Mutations in a minibinder against an ImmA/IrrE family metallo-endopeptidase

This site on an Actinomycetes ImmA/IrrE family metallo-endopeptidase posed a mixed chemical problem. Aromatic and aliphatic side chains lay among acidic and basic ones, so a binder had to cover nonpolar surface while accommodating charges of both signs. All structures here were predicted, and every binding outcome was computed from them, not measured.

Target sequence: MLVWQEARRQARALVEEGQLAGDPYKLCRRYGIDVRVGKLPADVSGMIIKEAGRDAEILLSQDDSQNRRRFTCAHELGHYIERTAVAGDKDFSFRDLRSPGNYDLHEFFADEFAGELLMPARTFGRDLRDGVPISSLALKYGVTISAAEKRKERLEKFSEPLAESSGK

Starting binder, 83 residues: MDEKLREFQEKLVESFLIKAEEYLEEKGIDEEKYDRVLQKLFKALKKSVKYYRETYGLPEYQMSDEMKEKIVDTAFEIYEALQ

Backbone model:
């Protein structure tokens, strides 16, 4: 399974039936991940810290908007999910900063996970095909306009086969 | 500056993954080997970026879409040469 496909599969498994999209804060509570807002180094939007035998902690920048912090939380949760669910490593130590100088395959996974969690291809993608403007989608899904624009591009570049029998 | 660098890197990785999907399918690579092959291809991508940055004296965020496409193509050439 390709990186973007695995990220989407993991995010979809966490969206409850009947919900428009996932809730990263509720999911973090379910995983015992402590989420806090505070002062972070310049150009750092968020970070996740996990030490063996301790609960993971996500730190979000107090300087970001509420919608931007929500995406950052989903992104950091994506790193946690990649490590625990995909790699199967449950008792580990790692740190990750969402503003590193090197964008790699793990960052791509985390961004794609967050995008699918907050802006699912099934619902957000359907709204796009229905002609809903980006500004309306950003409001509906609780994301920034920039995030909604980037999600549209990502869904176009990494498209899935459409289900011809489903109109959901 | 850092925002432009991140945007460049995001777009480069997107272009790389599109071509890597095509490559894996065309070569008939077993799905169980995808992670290993992608990691090697990504290392080759880093080498390709370094080559173009040093050869043309341009910071990454000033490279055109055409140059990004050449960087990705060169990455696959580097990977194949190392096999």
């Amino acid at each position: 399974m390709l990186v973007w496909q695995e990220a989407r599969r993991q995010a979809r498994a966490l969206v409850e039936e009947g919900q428009l999209a996932g809730d990263p804060y509720k999911l973090c509570r379910r995983y015992g991940i402590d989420v806090r807002v505070g002062k972070l180094p310049a150009d750092v939007s968020g970070m996740i810290i996990k030490e063996a035998g301790r609960d993971a902690e996500i730190l979000l920048s107090q300087d970001d908007s509420q919608n931007r912090r929500r995406f950052t939380c989903a992104h950091e949760l994506g790193h946690y999910i990649e490590r625990t669910a995909v790699a199967g490593d449950k008792d580990f130590s790692f740190r990750d900063l969402r503003s590193p100088g090197n964008y790699d395959l793990h960052e791509f996974f985390a961004d794609e996970f967050a995008g699918e969690l907050l802006m699912p291809a099934r619902t957000f993608g359907r709204d796009l095909r229905d002609g809903v403007p980006i500004s309306s989608l950003a409001l509906k899904y609780g994301v920034t306009i920039s995030a909604a624009e980037k999600r549209k591009e990502r869904l176009e570049k990494f498209s899935e086969p459409l289900a011809e029998s489903s109109g959901k | 500056m850092d925002e432009k660098l991140r945007e460049f890197q995001e777009k480069l990785v997107e272009s790389f993954l599109i071509k890597a999907e095509e490559y894996l399918e065309e070569k008939g690579i077993d799905e169980e080997k995808y992670d290993r092959v992608l990691q090697k291809l990504f290392k080759a991508l880093k080498k390709s970026v370094k080559y173009y940055r040093e050869t043309y004296g341009l910071p990454e965020y000033q490279m055109s879409d055409e140059m990004k496409e050449k960087i990705v193509d060169t990455a696959f050439e580097i990977y194949e040469a190392l096999q």

The binder met the target through its first two helices. Each step mutated the best binder so far, called the template, and only predicted gains were carried forward. Mutated residues always belonged to the binder, and their contact partners to the target.

Step 1. Asparagine was put in place of Arg6, leucine in place of Glu14 and lysine in place of Phe42. Arg6 had formed salt bridges with target Glu107 and Asp111, and Glu14 with Arg154 and Lys157, while Phe42 had rested on Asp104 and Leu105. The predicted loss was large. No reliable complex emerged, plausibly because charge pairing and packing were removed together.

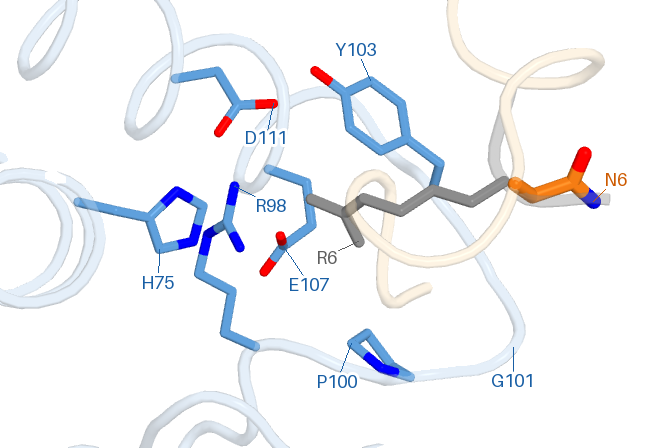
Asparagine (orange) in place of Arg6 (gray), with target residues including Tyr103, Glu107 and Asp111 (blue). The close-ups each come from a single predicted structure, whose polar contacts are dashed; only those that persist from model to model count as bonds in the text.

Step 2. This variant had aspartate in place of Glu10 and methionine in place of Leu17. Glu10 had touched target Tyr103 and paired with Lys150, and Leu17 had lain against Phe108 and Phe158. Together the mutations were expected to hurt badly. The binder could not be placed with confidence, leaving it unclear why such conservative changes cost so much.

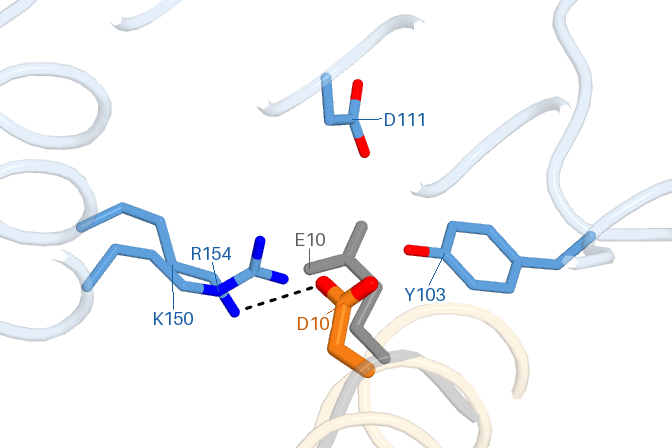
Aspartate in place of Glu10, near target Tyr103, Asp111 and Lys150.

Step 3. Asparagine went in place of both Asp2 and Leu5, and alanine in place of Phe42. Asp2 had sat near target Asp43, Leu5 had grazed Gly101, and Phe42 had covered Asp104 and Leu105. A predicted loss followed. Asn2 met Pro100 and Asn5 still grazed Gly101, but Ala42 scarcely reached Leu105, so the missing ring was a possible cause.

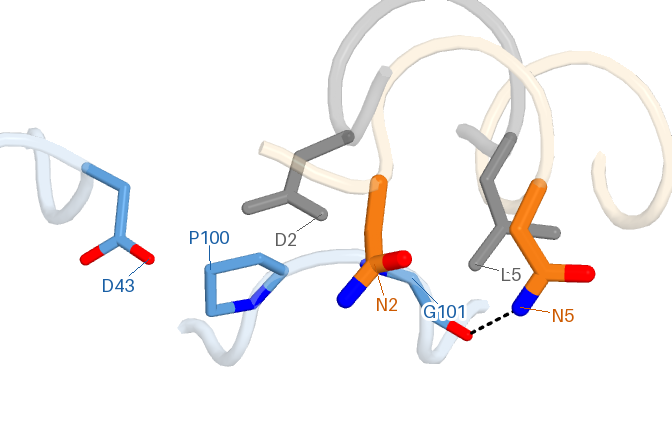
Asparagine in place of Asp2 and Leu5, with target Asp43, Pro100 and Gly101.

Step 4. Phenylalanine was introduced in place of Glu10, and tyrosine in place of Lys11. The old residues had paired with target Lys150 and Glu153, respectively. The result was a large predicted loss. Without a dependable model, crowding by the rings and loss of the salt bridges both remained possible reasons.

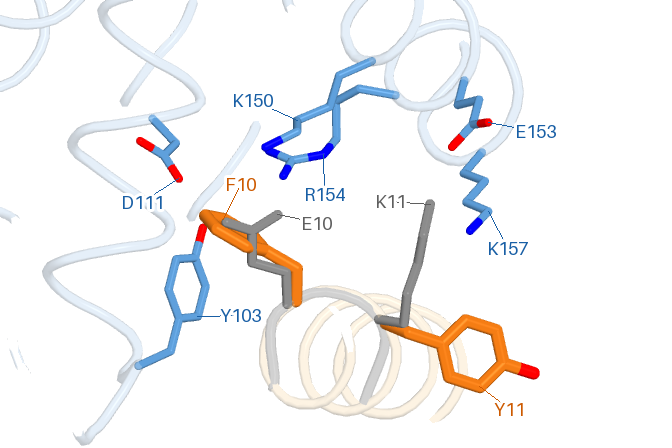
Phenylalanine in place of Glu10 and tyrosine in place of Lys11, near target Tyr103, Lys150 and Glu153.

Step 5. The sole mutation was glutamine in place of Glu31, a second-helix residue that had brushed target Met1. It was expected to hurt. Gln31 made the same marginal contact, so the contacts did not explain the result.

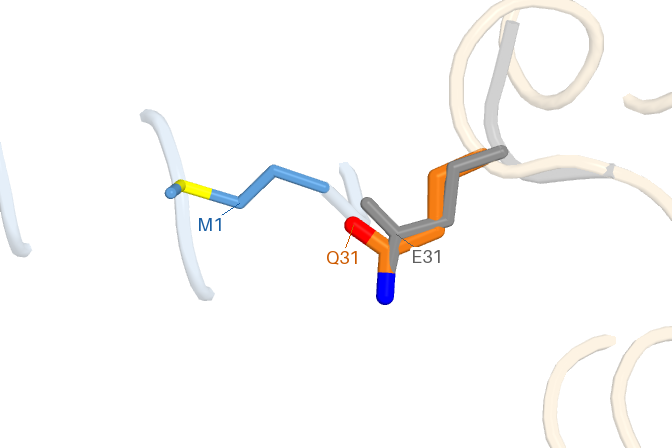
Glutamine in place of Glu31, beside target Met1.

Step 6. The first helix received valine in place of Glu10 and aspartate in place of Ser15. Besides contacting target Tyr103 and Lys150, Glu10 had lain close to the like-charged Asp111, whereas Ser15 had no regular partner. This was a predicted gain, and the variant became the template. Val10 kept the Tyr103 contact, and Asp15 just reached Lys157. Relief of repulsion from Asp111 may have outweighed the lost salt bridge, although neither mutation was tested alone.

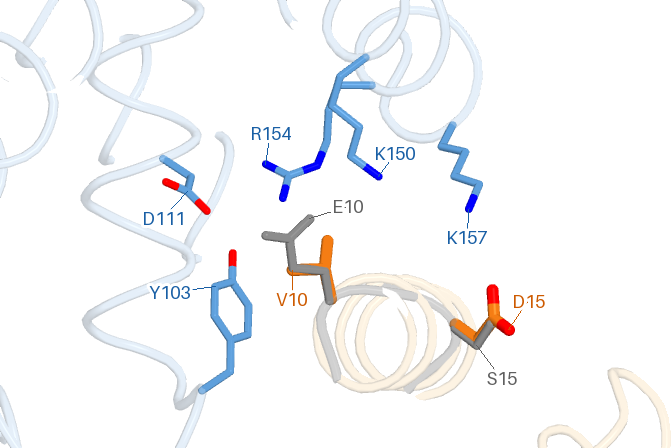
Valine in place of Glu10 and aspartate in place of Ser15, with target Tyr103, Asp111 and Lys157.

Step 7. Leucine stood in place of Val13, and arginine in place of Leu38. Val13 had nestled against target Tyr103 and Phe108, and Leu38 against Leu105. The pair was expected to hurt severely, and no credible bound arrangement was found. Extra bulk at position 13 or a positive charge at 38 might have been responsible.

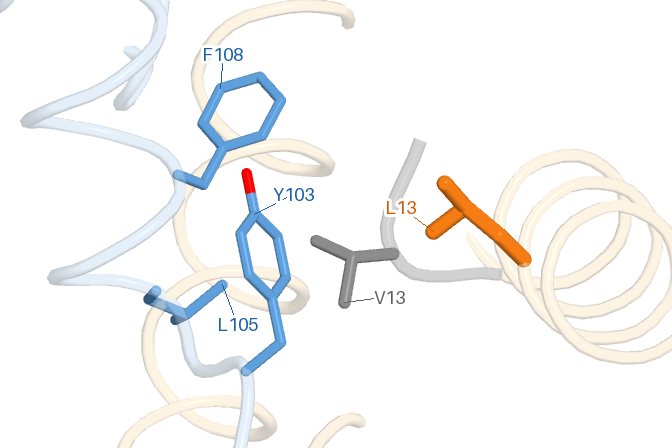
Leucine in place of Val13, among target Tyr103, Leu105 and Phe108.

Step 8. The mutations were glutamate in place of Gln9, valine in place of Leu38 and leucine in place of Phe42. Gln9 had hydrogen-bonded to the backbone of target Tyr103, and both other residues had touched Leu105. The predicted loss was again large, and the binding geometry was uncertain. Glutamate lacks glutamine's hydrogen-bond donor, and the smaller side chains may have covered Leu105 less well.

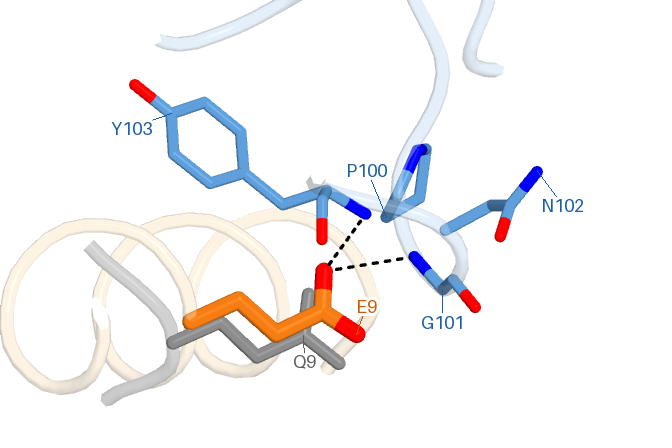
Glutamate in place of Gln9, by the target loop from Pro100 to Tyr103.

Step 9. Isoleucine was put in place of Glu14, and threonine in place of Asp15. In this template Glu14 had formed salt bridges with target Lys150, Arg154 and Lys157, while Asp15 had only skimmed Lys157. A heavy loss was predicted. No trustworthy complex resulted, perhaps because the basic cluster had lost its acidic partner.

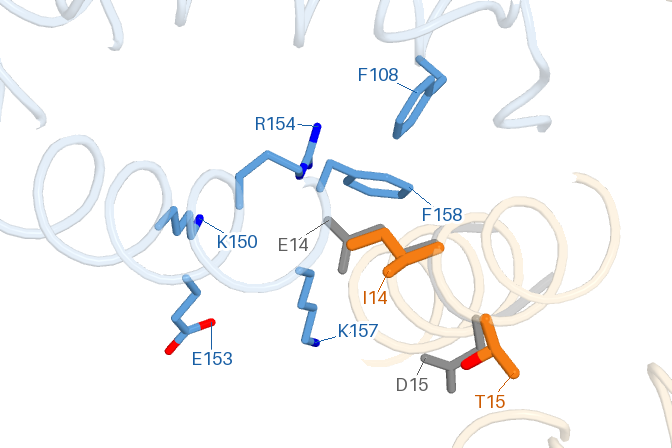
Isoleucine in place of Glu14 and threonine in place of Asp15, near target Lys150, Arg154 and Lys157.

Step 10. Threonine in place of Gln9 was combined with leucine in place of Glu14. The former residues had engaged the target's Tyr103 backbone and basic cluster, respectively. The combination was expected to hurt greatly, and the binder's position was unresolved. Threonine may have been too short to reach the backbone, and leucine could form no salt bridges.

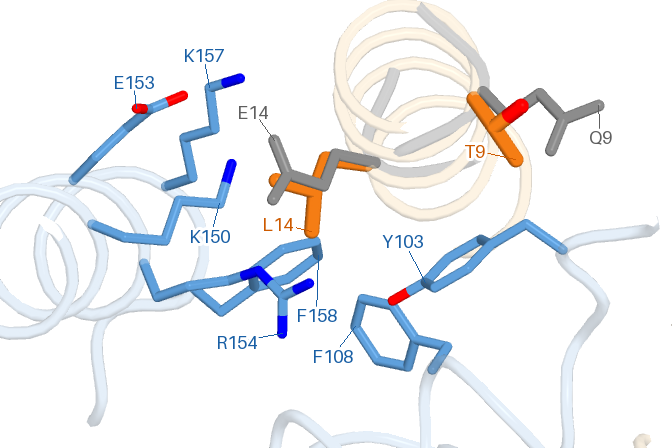
Leucine in place of Glu14 and threonine in place of Gln9, with target Tyr103, Arg154 and Lys157.

Step 11. This variant carried glutamine in place of Glu21, proline in place of Asp30 and glutamate in place of Lys40. Glu21 had leaned on target Leu2, while Asp30, in a loop, and Lys40, in the second helix, had no lasting target contact. The set was expected to help and entered the template. Gln21 touched both Leu2 and Trp4, Pro30 and Glu40 stayed off the interface, and binder Gln9 lost its packing against Tyr103. These contacts did not establish which mutation mattered.

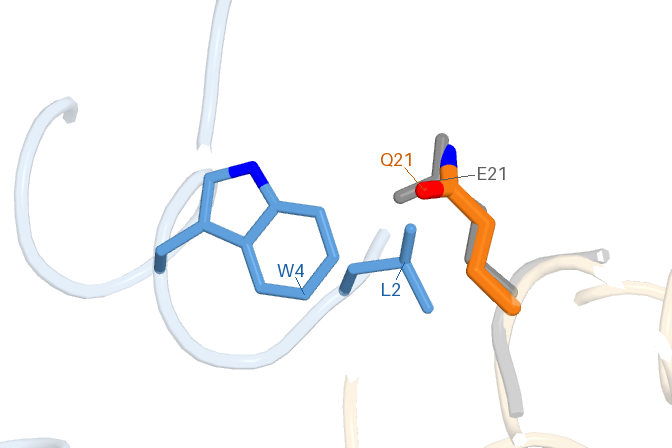
Glutamine in place of Glu21, beside target Leu2 and Trp4.

Step 12. Methionine went in place of Phe16, and tyrosine in place of both Leu17 and Phe42. All had touched target Leu105, Phe16 only lightly, and Leu17 had also met Phe108 and Phe158. A large predicted loss resulted, with no convincing model of the complex. The bulkier, hydroxyl-bearing tyrosines may have fitted this nonpolar patch poorly.

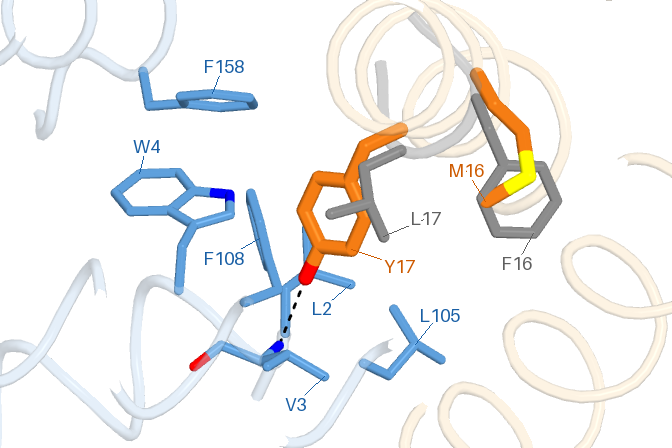
Tyrosine in place of Leu17 and methionine in place of Phe16, near target Leu105, Phe108 and Phe158.

Step 13. Asparagine was introduced in place of Asp2, and tyrosine in place of Glu14. Asp2 had touched target Pro100 near Asp43, and Glu14 had paired with the basic cluster. The predicted loss was severe, and the binder found no reliable placement. Every variant lacking Glu14 fared this way, which pointed to its charge, though it was never mutated alone.

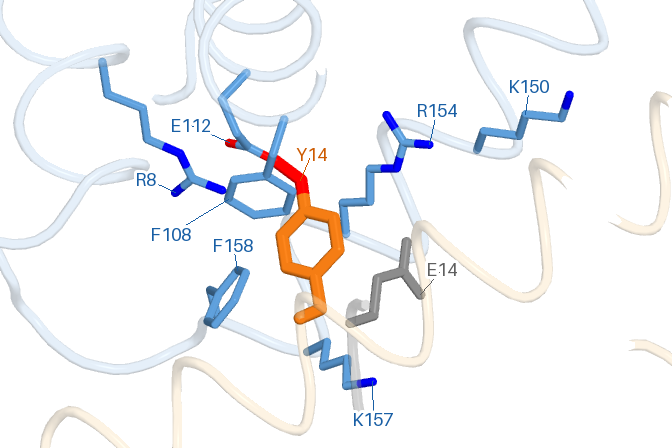
Tyrosine in place of Glu14, with target Lys150, Arg154, Lys157 and Phe158.

Step 14. The second helix received glutamate in place of Leu38, which in this template had only grazed target Val3 and Leu105. The mutation gave a predicted gain and was carried forward. Glu38 lay against Leu2 and Val3 and hydrogen-bonded to the Val3 backbone. Elsewhere, binder Gln9 regained its packing on Tyr103 and binder Leu17 reached Val3, though some other packing was lost. A specific polar contact probably served better than a loose nonpolar one.

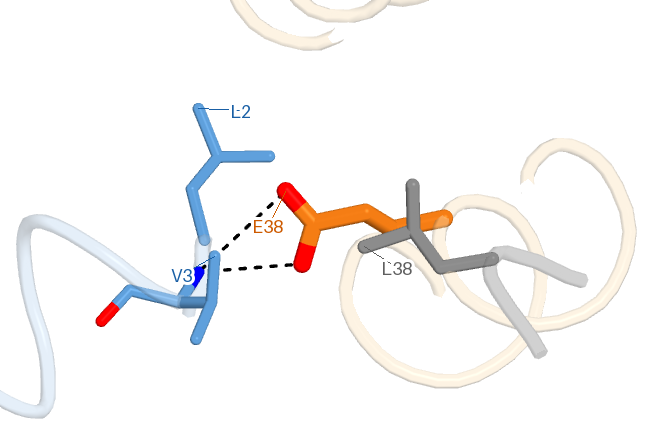
Glutamate in place of Leu38, beside target Leu2 and Val3.

Step 15. Methionine stood in place of Val13, tyrosine in place of Gln21 and leucine in place of Phe42. Val13 had contacted target Tyr103 and Phe108, Gln21 had hydrogen-bonded to Trp4, and Phe42 had covered Asp104 and Leu105. These mutations were expected to hurt badly. Met13 additionally reached Asp104 and Leu105, but Tyr21 lacked the Trp4 bond and Leu42 kept only Leu105. Binder Gln9 also lost its Tyr103 hydrogen bond, and binder Glu14 its Lys150 salt bridge, suggesting that added bulk had shifted the first helix.

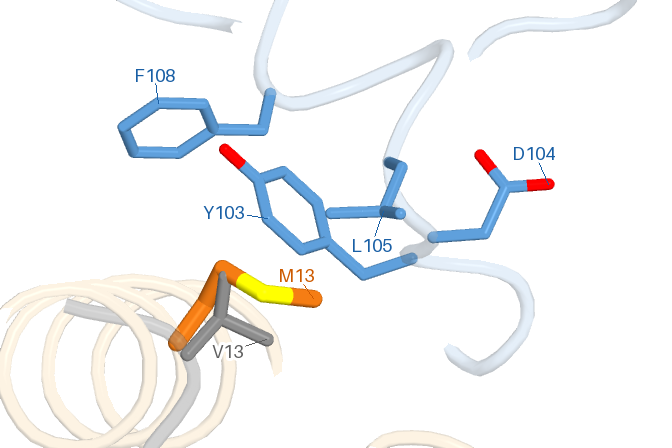
Methionine in place of Val13, among target Tyr103, Asp104, Leu105 and Phe108.

Step 16. Glutamate was put in place of both Gln21 and Met67. Gln21 had contacted target Leu2 and Trp4, while Met67, in the third helix, had no persistent partner. Predicted binding was essentially unchanged, so the template was kept. Glu21 preserved the Leu2 contact and Trp4 hydrogen bond, suggesting that either an amide or an acid could serve here.

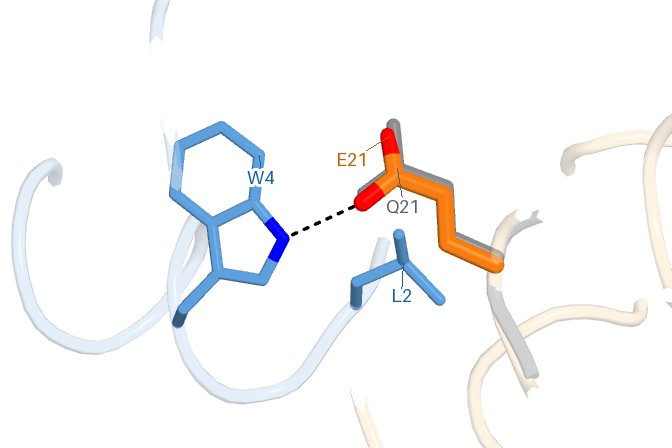
Glutamate in place of Gln21, near target Leu2 and Trp4.

Step 17. Lysine went in place of Asp2, which had touched target Pro100 and lain near the like-charged Asp43. This was expected neither to help nor to hurt, and was not retained. Lys2 formed a salt bridge with Asp43 but left Pro100. The changes may have cancelled, or a charge pair at the helix tip may have been worth little.

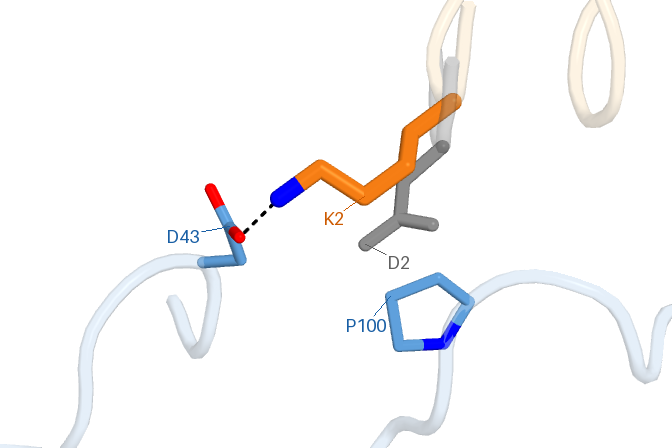
Lysine in place of Asp2, with target Asp43 and Pro100.

The best design was the template from step 14, a large predicted gain over the start. It carried Val10, Asp15, Gln21, Pro30, Glu38 and Glu40.

Final binder sequence: MDEKLREFQVKLVEDFLIKAQEYLEEKGIPEEKYDRVEQELFKALKKSVKYYRETYGLPEYQMSDEMKEKIVDTAFEIYEALQ

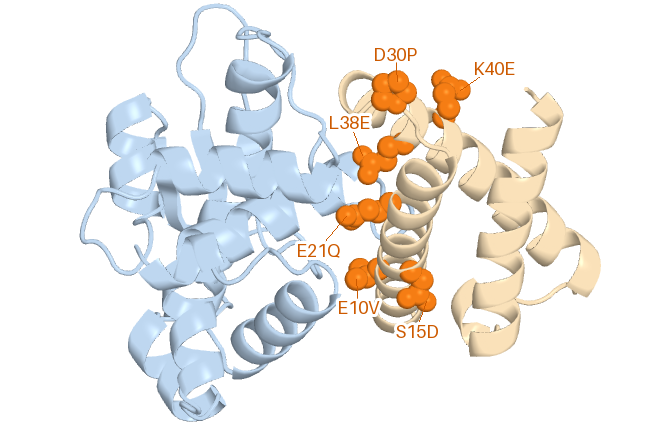
The final complex, with the target pale blue, the binder pale orange and side chains that differ from the start as orange spheres.

The predictions favored a binder whose first helix offered compact nonpolar side chains, Val10, Val13 and Leu17, to target Tyr103, Phe108 and Phe158, with the untested Ile18 alongside. Around these they favored polar residues with definite partners: Arg6 for target Asp111, Gln9 for the Gly101 and Tyr103 backbone, and Glu14 for Lys150, Arg154 and Lys157. Either glutamine or glutamate at position 21 suited target Trp4. On the second helix, the preferred residues were Glu38 at the target's Val3 backbone and Phe42 over Asp104 and Leu105, while the charge at binder position 2 mattered little. The predictions argued against removing the acid at 14, enlarging 13 or 17, putting aspartate or phenylalanine at 10, or replacing Arg6, Gln9 or Phe42, although each of these cautions rested on combined mutations.